# Mutating an antibody Fv against an AraC effector-binding domain

The target is an AraC effector-binding domain-containing protein from Chloroflexota.

Target (residues unprefixed): MSNLQVRIETLPKMRMISAYGFGAAPEEIAMKKMAAFMEEKGLLEGYGTTYPHYGFNNPSPSAGSPNYGYEIWVAVPAGVQPCGDLKEVQFGGGLYAVTRFENLEAIGSVWQALVQWREASPYQAAHHQWLERLFNPLEPDLSKSVFELYLPIRE

Starting Fv (heavy H: and light L:, each numbered sequentially): VH: QVQLVQSGAEVKKPGASVKVSCKASGYTSKKALTHWVRQAPGQGLEWMGTILTHRPVINYAQKFQGRVSMTRDTSTSTVYMELSSLRYEDTAVYYCARTNMYADDDDDYDSSKSKQYWGQGTLVTVSS VL: QSVLTQPASVSGSPGQSITISCTGTSSDVGDFDYVSWYQQHPGKAPKLMIYEDSKRASGVSSRFSGSKSGNTASLTISGLQAEDEADYYCFSSEGYINNVFGGGTKLTVL

Modelled complex:
């Protein structure tokens, strides 16, 4: 708690392109699809910064299941159309508690710290989509991955 | 056949730490998900955390955040759970549960390859 | 914090069908993700019965079935047998935010 830096942010409604993976490593599946799409559309420069990359489990890893899901949303310029099995998604936005960290290994503990922060705050839980923003999706060294976690809150 | 063998029972004083091991023997997949679950005497099941063997991802239950550490040694197919700053209410049986993840190139989901294995449990008693 | 609520106990006679419910609260979760069900006999480790809401784990009798509707998951045991007498737990997860067992249900076979 005391070392966690948290900001409050309202995300706007956004049009996004979605890539989906399901399996033992669904993040890799979804990433391969999205990276190929961003390359084909000439959007690799700025991928993760100019074109924000958000991810979330869909579904989450669960006891007994041999597989889980991961979905990636990228905000792209107007007029960019999905292809293949990618889809267009309309994100409704919302209020979030946000924290930044590096290294994928820490993602679980940082999520737990952020939830603990909300429980100690005046904010309430909300049910809009939680998000993992990744700023450097093309970085092969996952210990150098730069994230922000977006925890849905309401007043 | 896959078996999970946990380290033996332990008696600890309040404030100490305990480290429980969970070794998988037999055929194991390269990709697995291990849960740690505890059960206090006469009580229900409590999830403590989850560690993946094939990705650097660990998820701890909020209740144990700051007191629990989970690690893995893939060369010996062993996962560890360490609980520090022990209290009397940490007296429980601690279980590891492993789900082998057999992705068939993600084209054919086959639940008959999905099996979860449980260790025998490790009793940790915290007393003065 | 999400809470999964189960009845404390249920009972049935051999040959009957019984259903155990598992209901999530709405404070942190509108609907919960995949639900799994565990059976635990006294002194034994839990055994996975149902995963991904309705799929039977390897080696589990077809007498066990799971379903989910809205914020409630159900485990149904048909053709009740003496060996089904045990404690039953539901478990639900949502990313790294919420992972929880229900309080457990003691099934007695009369």
């Amino acid at each position: 708690m005391s070392n966690l830096q948290v900001r409050i942010e309202t995300l706007p409604k956004m049009r996004m392109i979605s890539a989906y993976g399901f399996g033992a490593a669904p993040e890799e599946i979804a990433m391969k699809k999205m990276a190929a799409f961003m390359e084909e559309k000439g959007l690799l420069e700025g991928y993760g910064t100019t074109y924000p990359h958000y991810g979330f489990n869909n579904p989450s890893p669960s006891a007994g299941s041999p597989n889980y899901g991961y979905e990636i949303w990228v905000a792209v310029p107007a007029g960019v159309q999905p292809c293949g099995d990618l889809k267009e998604v309309q994100f409704g936005g919302g209020l979030y508690a946000v924290t930044r960290f590096e290294n994928l290994e820490a993602i679980g503990s940082v999520w737990q710290a952020l939830v603990q922060w909300r429980e100690a705050s005046p904010y309430q839980a909300a049910h809009h989509q939680w998000l993992e923003r990744l700023f450097n999706p093309l970085e092969p060294d996952l210990s150098k991955s730069v994230f922000e976690l977006y925890l849905p809150i309401r007043e | 056949q896959v078996q999970l063998v946990q380290s033996g029972a332990e008696v600890k004083k309040p404030g100490a730490s305990v480290k429980v091991s969970c070794k998988a023997s037999g055929y194991t997949s390269k990709k697995a998900l291990t849960h740690w679950v505890r059960q206090a005497p006469g009580q229900g099941l409590e999830w403590m955390g989850t560690i993946l063997t094939h990705r650097p991802v660990i998820n701890y239950a909020q209740k144990f955040q700051g007191r629990v550490s989970m690690t893995r040694d893939t060369s010996t197919s062993t996962v560890y759970m360490e609980l520090s700053s022990l209290r009397y209410e940490d007296t429980a049986v601690y279980y590891c549960a492993r789900t082998n993840m057999y992705a068939d190139d993600d084209d054919d989901y086959d639940s008959s390859k999905s099996k979860q294995y449980w260790g025998q449990g490790t009793l940790v008693t915290v007393s003065s | 914090q999400s809470v999964l609520t189960q009845p404390a106990s249920v009972s049935g006679s051999p040959g009957q069908s019984i259903t155990i419910s598992c209901t999530g609260t709405s404070s942190d979760v509108g609907d919960f993700d995949y639900v799994s069900w565990y059976q635990q006999h006294p002194g034994k480790a839990p055994k996975l019965m149902i995963y991904e809401d309705s799929k039977r784990a390897s080696g589990v009798s077809s007498r066990f079935s799971g379903s989910k509707s809205g914020n409630t998951a159900s485990l149904t045991i048909s053709g009740l047998q003496a060996e089904d007498e045990a404690d039953y737990y539901c478990f639900s997860s949502e990313g790294y935010i919420n992972n929880v067992f229900g309080g457990g249900t003691k099934l007695t076979v009369l």

Every structure here is predicted, and every outcome is computed from those structures rather than measured.

## CDR-H3 and the light-chain loops

H:S114 hydrogen-bonds to the target's G64 backbone and rests against P66; L:S27 grazes A125 and H127. How would a mutant carrying H:S114→T + L:S27→T fare against its parent, the best design so far?

Prediction: Likely on par, so the parent stays. H:T114 keeps P66 without the hydrogen bond, suggesting that bond matters little. L:T27 brushes A125.

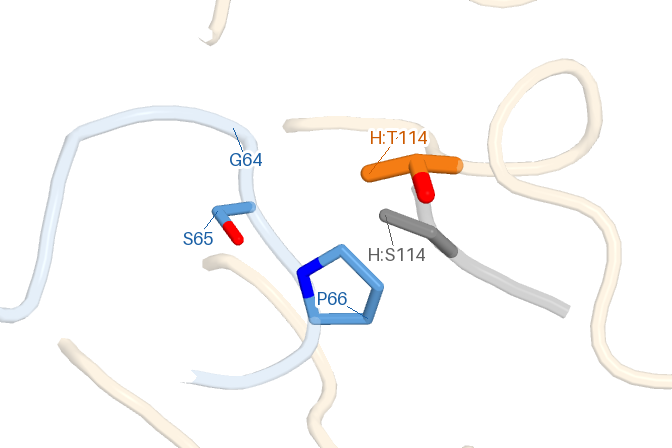
H:S114→T is shown near G64 and P66, with the old side chain gray, the new orange and target residues blue. Dashes in these pictures mark polar contacts in a single prediction; the text goes by what most predictions agree on, which may be fewer bonds.

H:Q116 skims A63 and G64, while L:Y96 lies against I107, G108 and W111, its backbone hydrogen-bonding to Q112. Would H:Q116→N + L:Y96→S make the modelled complex more or less stable?

Prediction: Less stable; the parent stays. No reliable pose emerges. Losing the aromatic ring may hurt, but either mutation could be responsible.

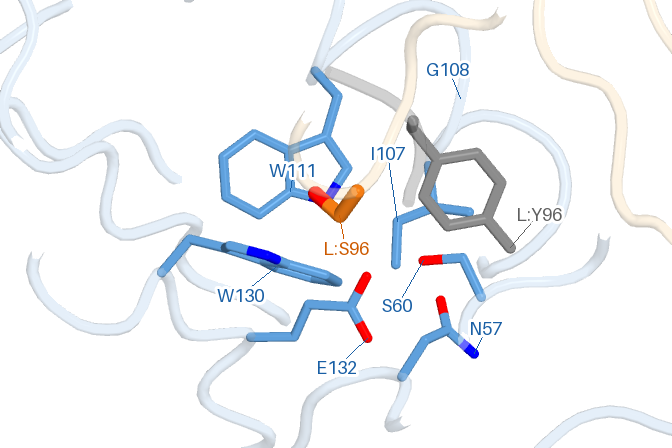
L:Y96→S is overlaid on the parent's pose near I107 and W111.

L:D28 forms a salt bridge with R118 but sits near the like-charged E119; H:Q116 skims A63 and G64. Is predicted binding gained or reduced with H:Q116→D + L:D28→E?

Prediction: Gained, and this mutant becomes the parent. H:D116 grazes G64, and L:E28 loses the bridge while remaining near E119. L:S36 gains a hydrogen bond to the A63 backbone as L:Y38 leaves A63. These contacts do not clearly explain the gain.

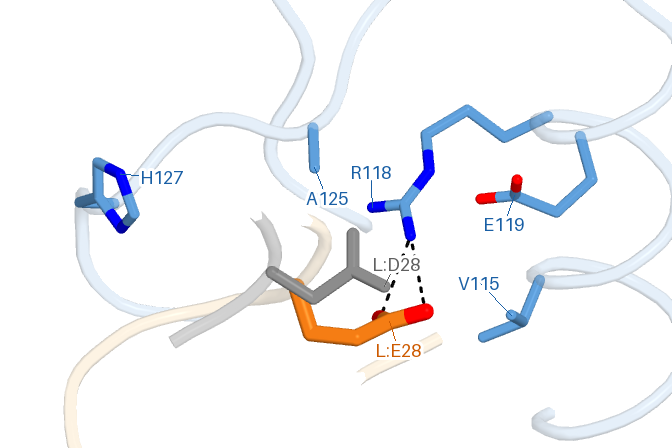
L:D28→E appears beside R118 and E119.

In CDR-L3, L:S93 brushes S60, P61 and S62, and L:I97 meets W111, V115 and W130. How would L:S93→T + L:I97→V compare with the parent?

Prediction: Likely level; neither mutation is kept. L:T93 settles against S60 while the shorter L:V97 retains only W111, so gain and loss may cancel.

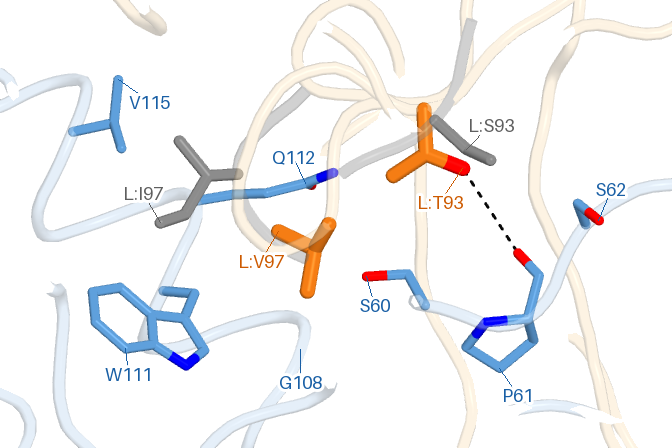
L:S93→T + L:I97→V is shown with S60, W111 and V115.

H:H54 hydrogen-bonds to the A24 backbone, and L:Y96 contacts I107, G108, W111 and Q112. Would H:H54→L + L:Y96→D raise or lower the complex's expected stability?

Prediction: Lower it greatly; the parent stays. The mutant cannot be placed with confidence. Leucine's side chain cannot hydrogen-bond, and aspartate brings charge to a nonpolar patch, so both may contribute.

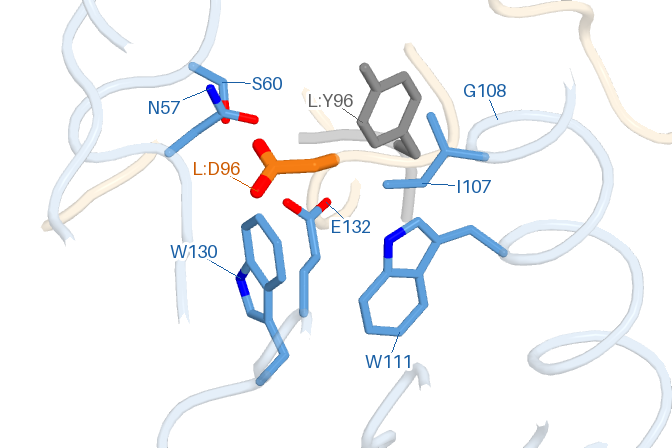
L:Y96→D is overlaid on the parent's pose near I107 and W111.

## Around target E27 and P66

H:R55 in CDR-H2 leans on E27 and forms salt bridges with E27 and E28. L:V29 lightly touches R118, A126, W130 and L151. Does H:R55→K + L:V29→Y strengthen or weaken predicted binding?

Prediction: It weakens it; the parent stays. H:K55 contacts A25 and E27 without either bridge, and L:Y29 meets W130. Lysine may replace arginine's flat end poorly, or tyrosine may crowd CDR-L1.

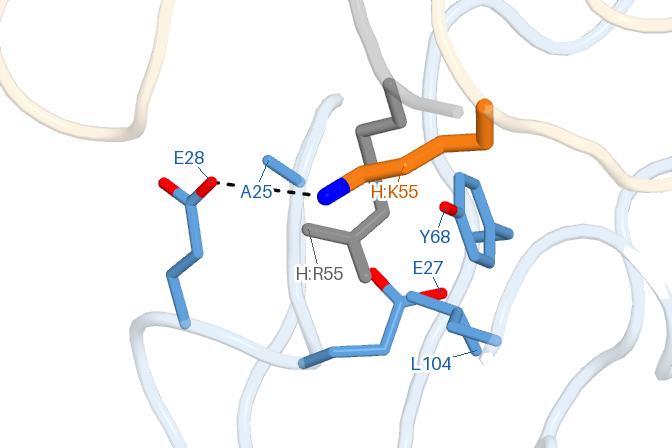
H:R55→K appears with A25, E27 and E28.

H:R55 pairs with those two glutamates, while L:G30 has no consistent target contact. How would the binder fare with H:R55→Y + L:G30→R?

Prediction: Likely about the same; the parent stays. H:Y55 lies against E27 and L104, L:R30 finds no lasting partner, and L:Y38 returns to A63. Ring packing may make up for the salt bridges.

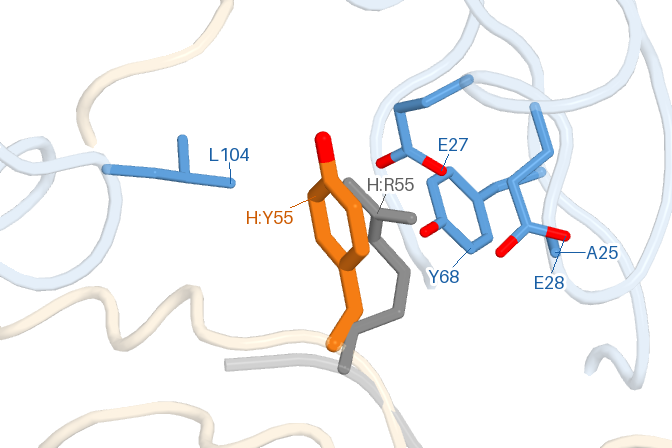
H:R55→Y is shown beside E27 and L104.

H:N100 in CDR-H3 only grazes P66, and H:R55 still bridges E27 and E28. With H:R55→N + H:N100→W, is the modelled complex more or less stable?

Prediction: Far less stable; the parent stays. There is no dependable pose to inspect. Asparagine may be too short to replace arginine, or tryptophan too bulky for its loop.

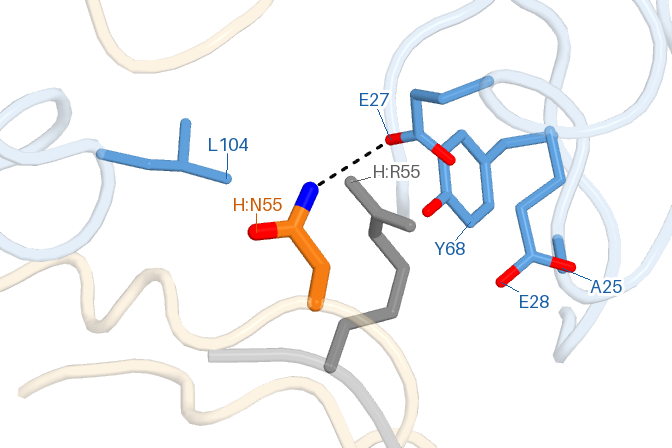
H:R55→N appears near E27 and E28.

L:E52 in CDR-L2 touches and hydrogen-bonds to S65, while H:N100 grazes P66. Is computed binding gained or reduced with H:N100→V + L:E52→S?

Prediction: Sharply reduced; the parent stays. Again the pose is uncertain. Serine may fall short of S65. Both H:N100 mutants fare badly, hinting that asparagine supports the loop, though neither isolates it.

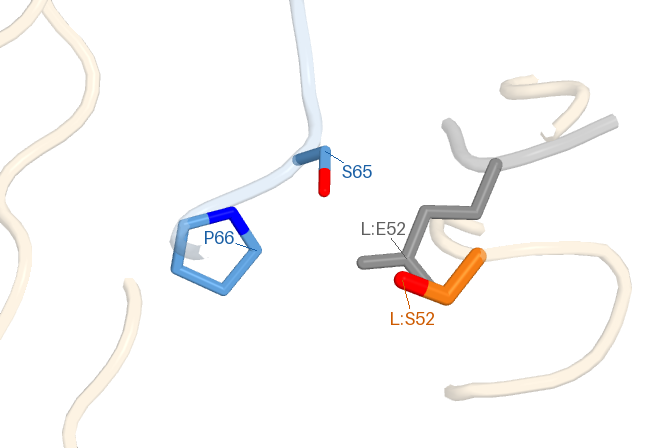
L:E52→S is shown with S65 and P66.

## Along target P59 to S62

L:Y34 in CDR-L1 rests on P59 and S62, and the L:G95 backbone hydrogen-bonds to S60. How would L:Y34→W + L:G95→K fare against the parent?

Prediction: Likely better, and this becomes the parent. L:W34 keeps both contacts and adds F22 and S65; L:K95 merely brushes S60 and W130. Elsewhere, L:Y96 gains V115. The broader ring plausibly drives the improvement, though it is not tested alone.

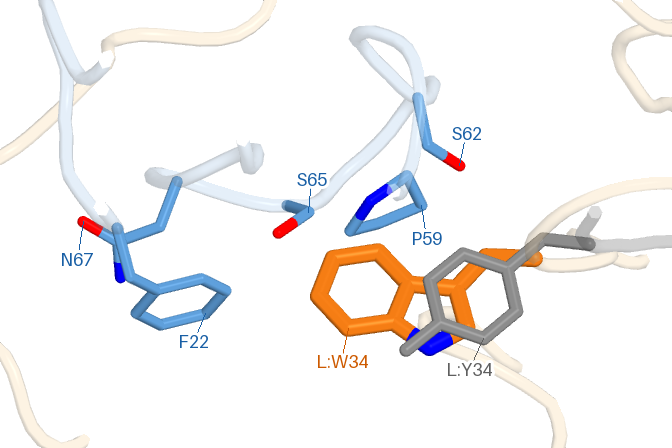
L:Y34→W appears among F22, P59, S62 and S65.

H:L33 in CDR-H1 sits against P61. Would H:L33→N leave the predicted complex more or less stable?

Prediction: Much less stable; leucine stays. H:N33 makes no persistent contact, and although H:H54 gains hydrogen bonds, H:T99 loses its bond to G64 and H:M101 leaves Y68. A polar amide probably suits the proline ring poorly.

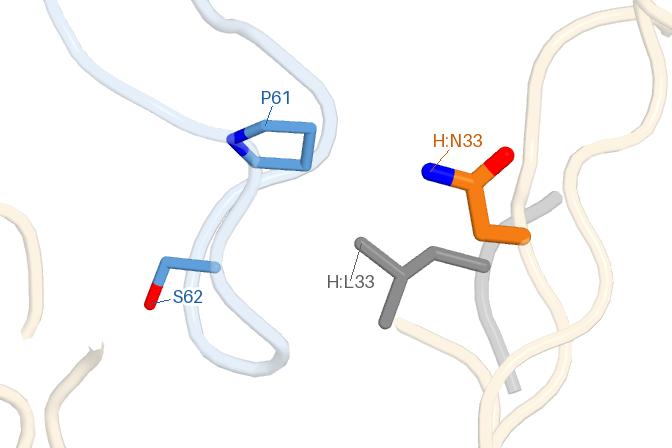
H:L33→N is shown beside P61 and S62.

## CDR-H2 and the CDR3 loops

H:P56 presses against L104 and L142. Is predicted binding gained or reduced with H:P56→G?

Prediction: Gained, making this the parent. H:G56 only skims E105, but H:K31 gains A25, H:L33 gains S62 and H:L52 gains P61, while L:E28 and L:Y38 lose contacts. Glycine's flexibility may let the heavy-chain loops settle closer.

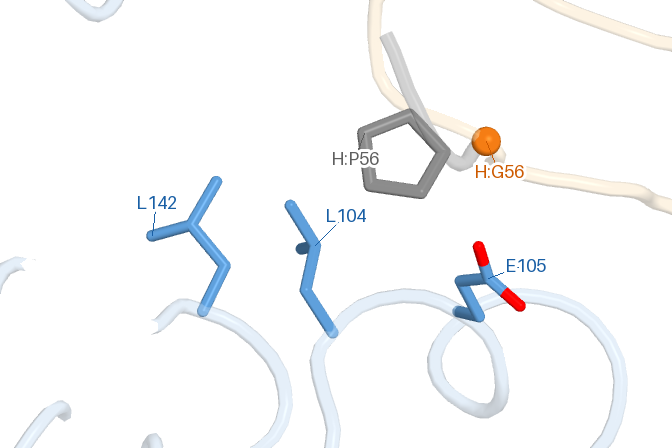
H:P56→G appears with L104, E105 and L142.

H:H54 now hydrogen-bonds to both Y68 and the A24 backbone. How would H:H54→L alone compare with the parent?

Prediction: Likely far worse; histidine stays. H:L54 just grazes A25 and E28. Losing both hydrogen bonds is the probable cause, and this mutation may also have hurt its earlier pairing with L:Y96→D.

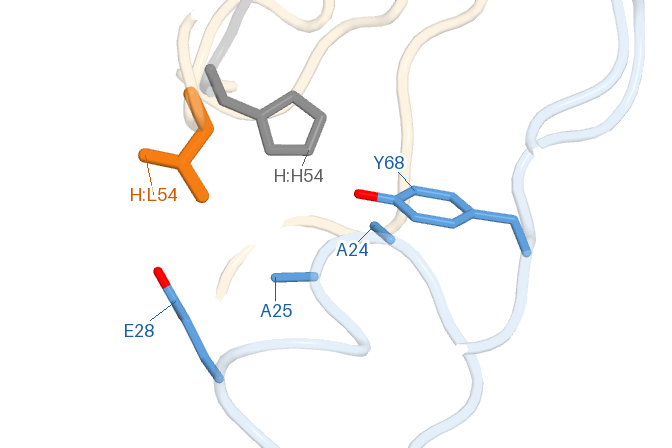
H:H54→L is shown near A24, A25, E28 and Y68.

H:M101 nestles among A24, P66 and Y68, and L:K95 now rests on W130. Would H:M101→N + L:K95→R make the computed complex more or less stable?

Prediction: Far less stable; the parent stays. H:N101 keeps P66 and hydrogen-bonds to N67 but leaves A24 and Y68, and H:H54 loses both its bonds. L:R95 retains W130, so the loss of methionine's nonpolar packing is the likelier cause.

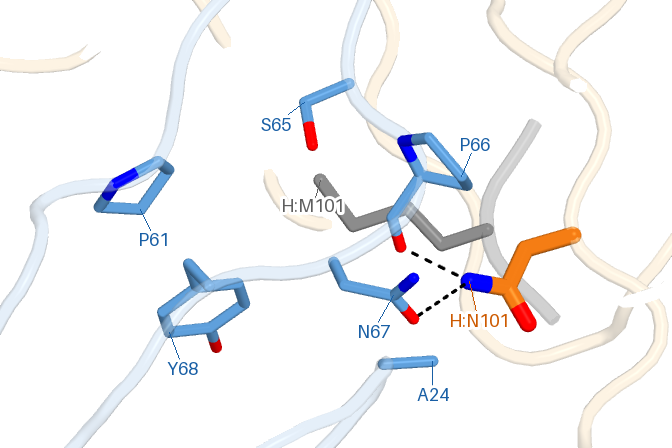
H:M101→N appears among A24, P66, N67 and Y68.

L:Y96 now spans W111, V115, W130 and L151, while H:M101 contacts A24, P66 and Y68. Does expected binding rise or fall with H:M101→I + L:Y96→I?

Prediction: It falls steeply; the parent stays. H:I101 keeps all three partners, but L:I96 loses V115 and L151, and L:K95 leaves W130. This points toward the missing ring, although branching at H:I101 could also matter.

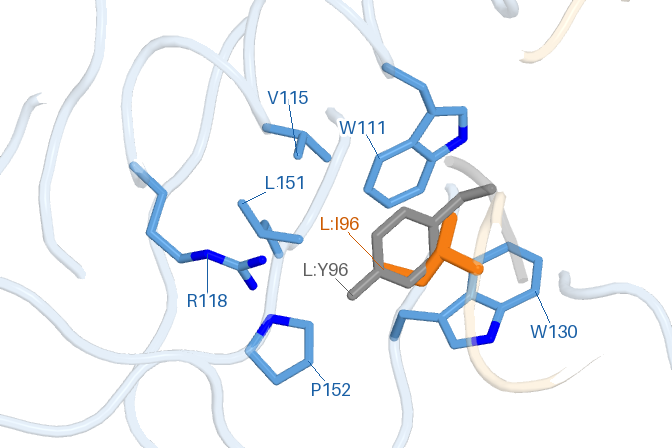
L:Y96→I is shown with W111, V115, W130 and L151.

H:L52 touches P61 and Y68, and H:V57 touches L104 and I107. How would a binder carrying H:L52→I + H:V57→Y fare?

Prediction: Likely worse; the parent stays. H:I52 keeps only P61 and H:Y57 only I107. Despite new polar contacts elsewhere, H:K31 loses A24 and A25, suggesting that the altered shapes disturb a close fit.

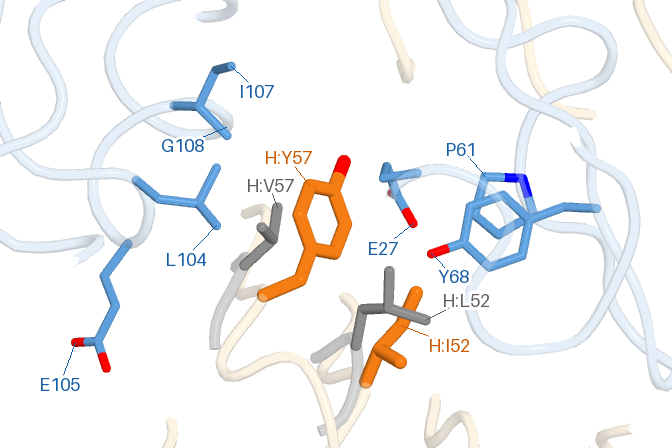
H:L52→I + H:V57→Y appears near P61, Y68, L104 and I107.

## The whole interface

The best design carries H:P56→G + H:Q116→D + L:D28→E + L:Y34→W + L:G95→K. It is predicted to fare far better than the start, with a confidently modelled interface.

Final Fv: VH: QVQLVQSGAEVKKPGASVKVSCKASGYTSKKALTHWVRQAPGQGLEWMGTILTHRGVINYAQKFQGRVSMTRDTSTSTVYMELSSLRYEDTAVYYCARTNMYADDDDDYDSSKSKDYWGQGTLVTVSS VL: QSVLTQPASVSGSPGQSITISCTGTSSEVGDFDWVSWYQQHPGKAPKLMIYEDSKRASGVSSRFSGSKSGNTASLTISGLQAEDEADYYCFSSEKYINNVFGGGTKLTVL

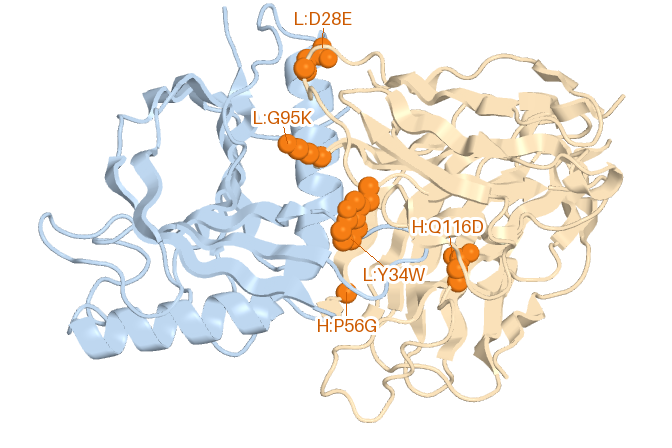
The final complex shows the target in pale blue and the binder in pale orange, with mutated side chains as orange spheres.

Along the target's P59 to Y68 stretch, the predictions favor nonpolar packing: leucine at H:33 and, on evidence from paired mutations, tryptophan at L:34, leucine at H:52 and methionine at H:101. They also favor hydrogen bonding from H:H54 to A24 and Y68, and possibly from L:E52 to S65.

Against W111, V115 and W130, they favor a broad aromatic side chain at L:96. Near E27, L104 and I107, they favor flexible glycine at H:56, arginine or tyrosine at H:55, and probably compact valine at H:57.

The clearest changes to avoid are a polar amide at H:33 and a nonpolar replacement for H:H54. Shrinking L:Y96 or replacing H:N100 also looks unfavorable, though neither is tested alone.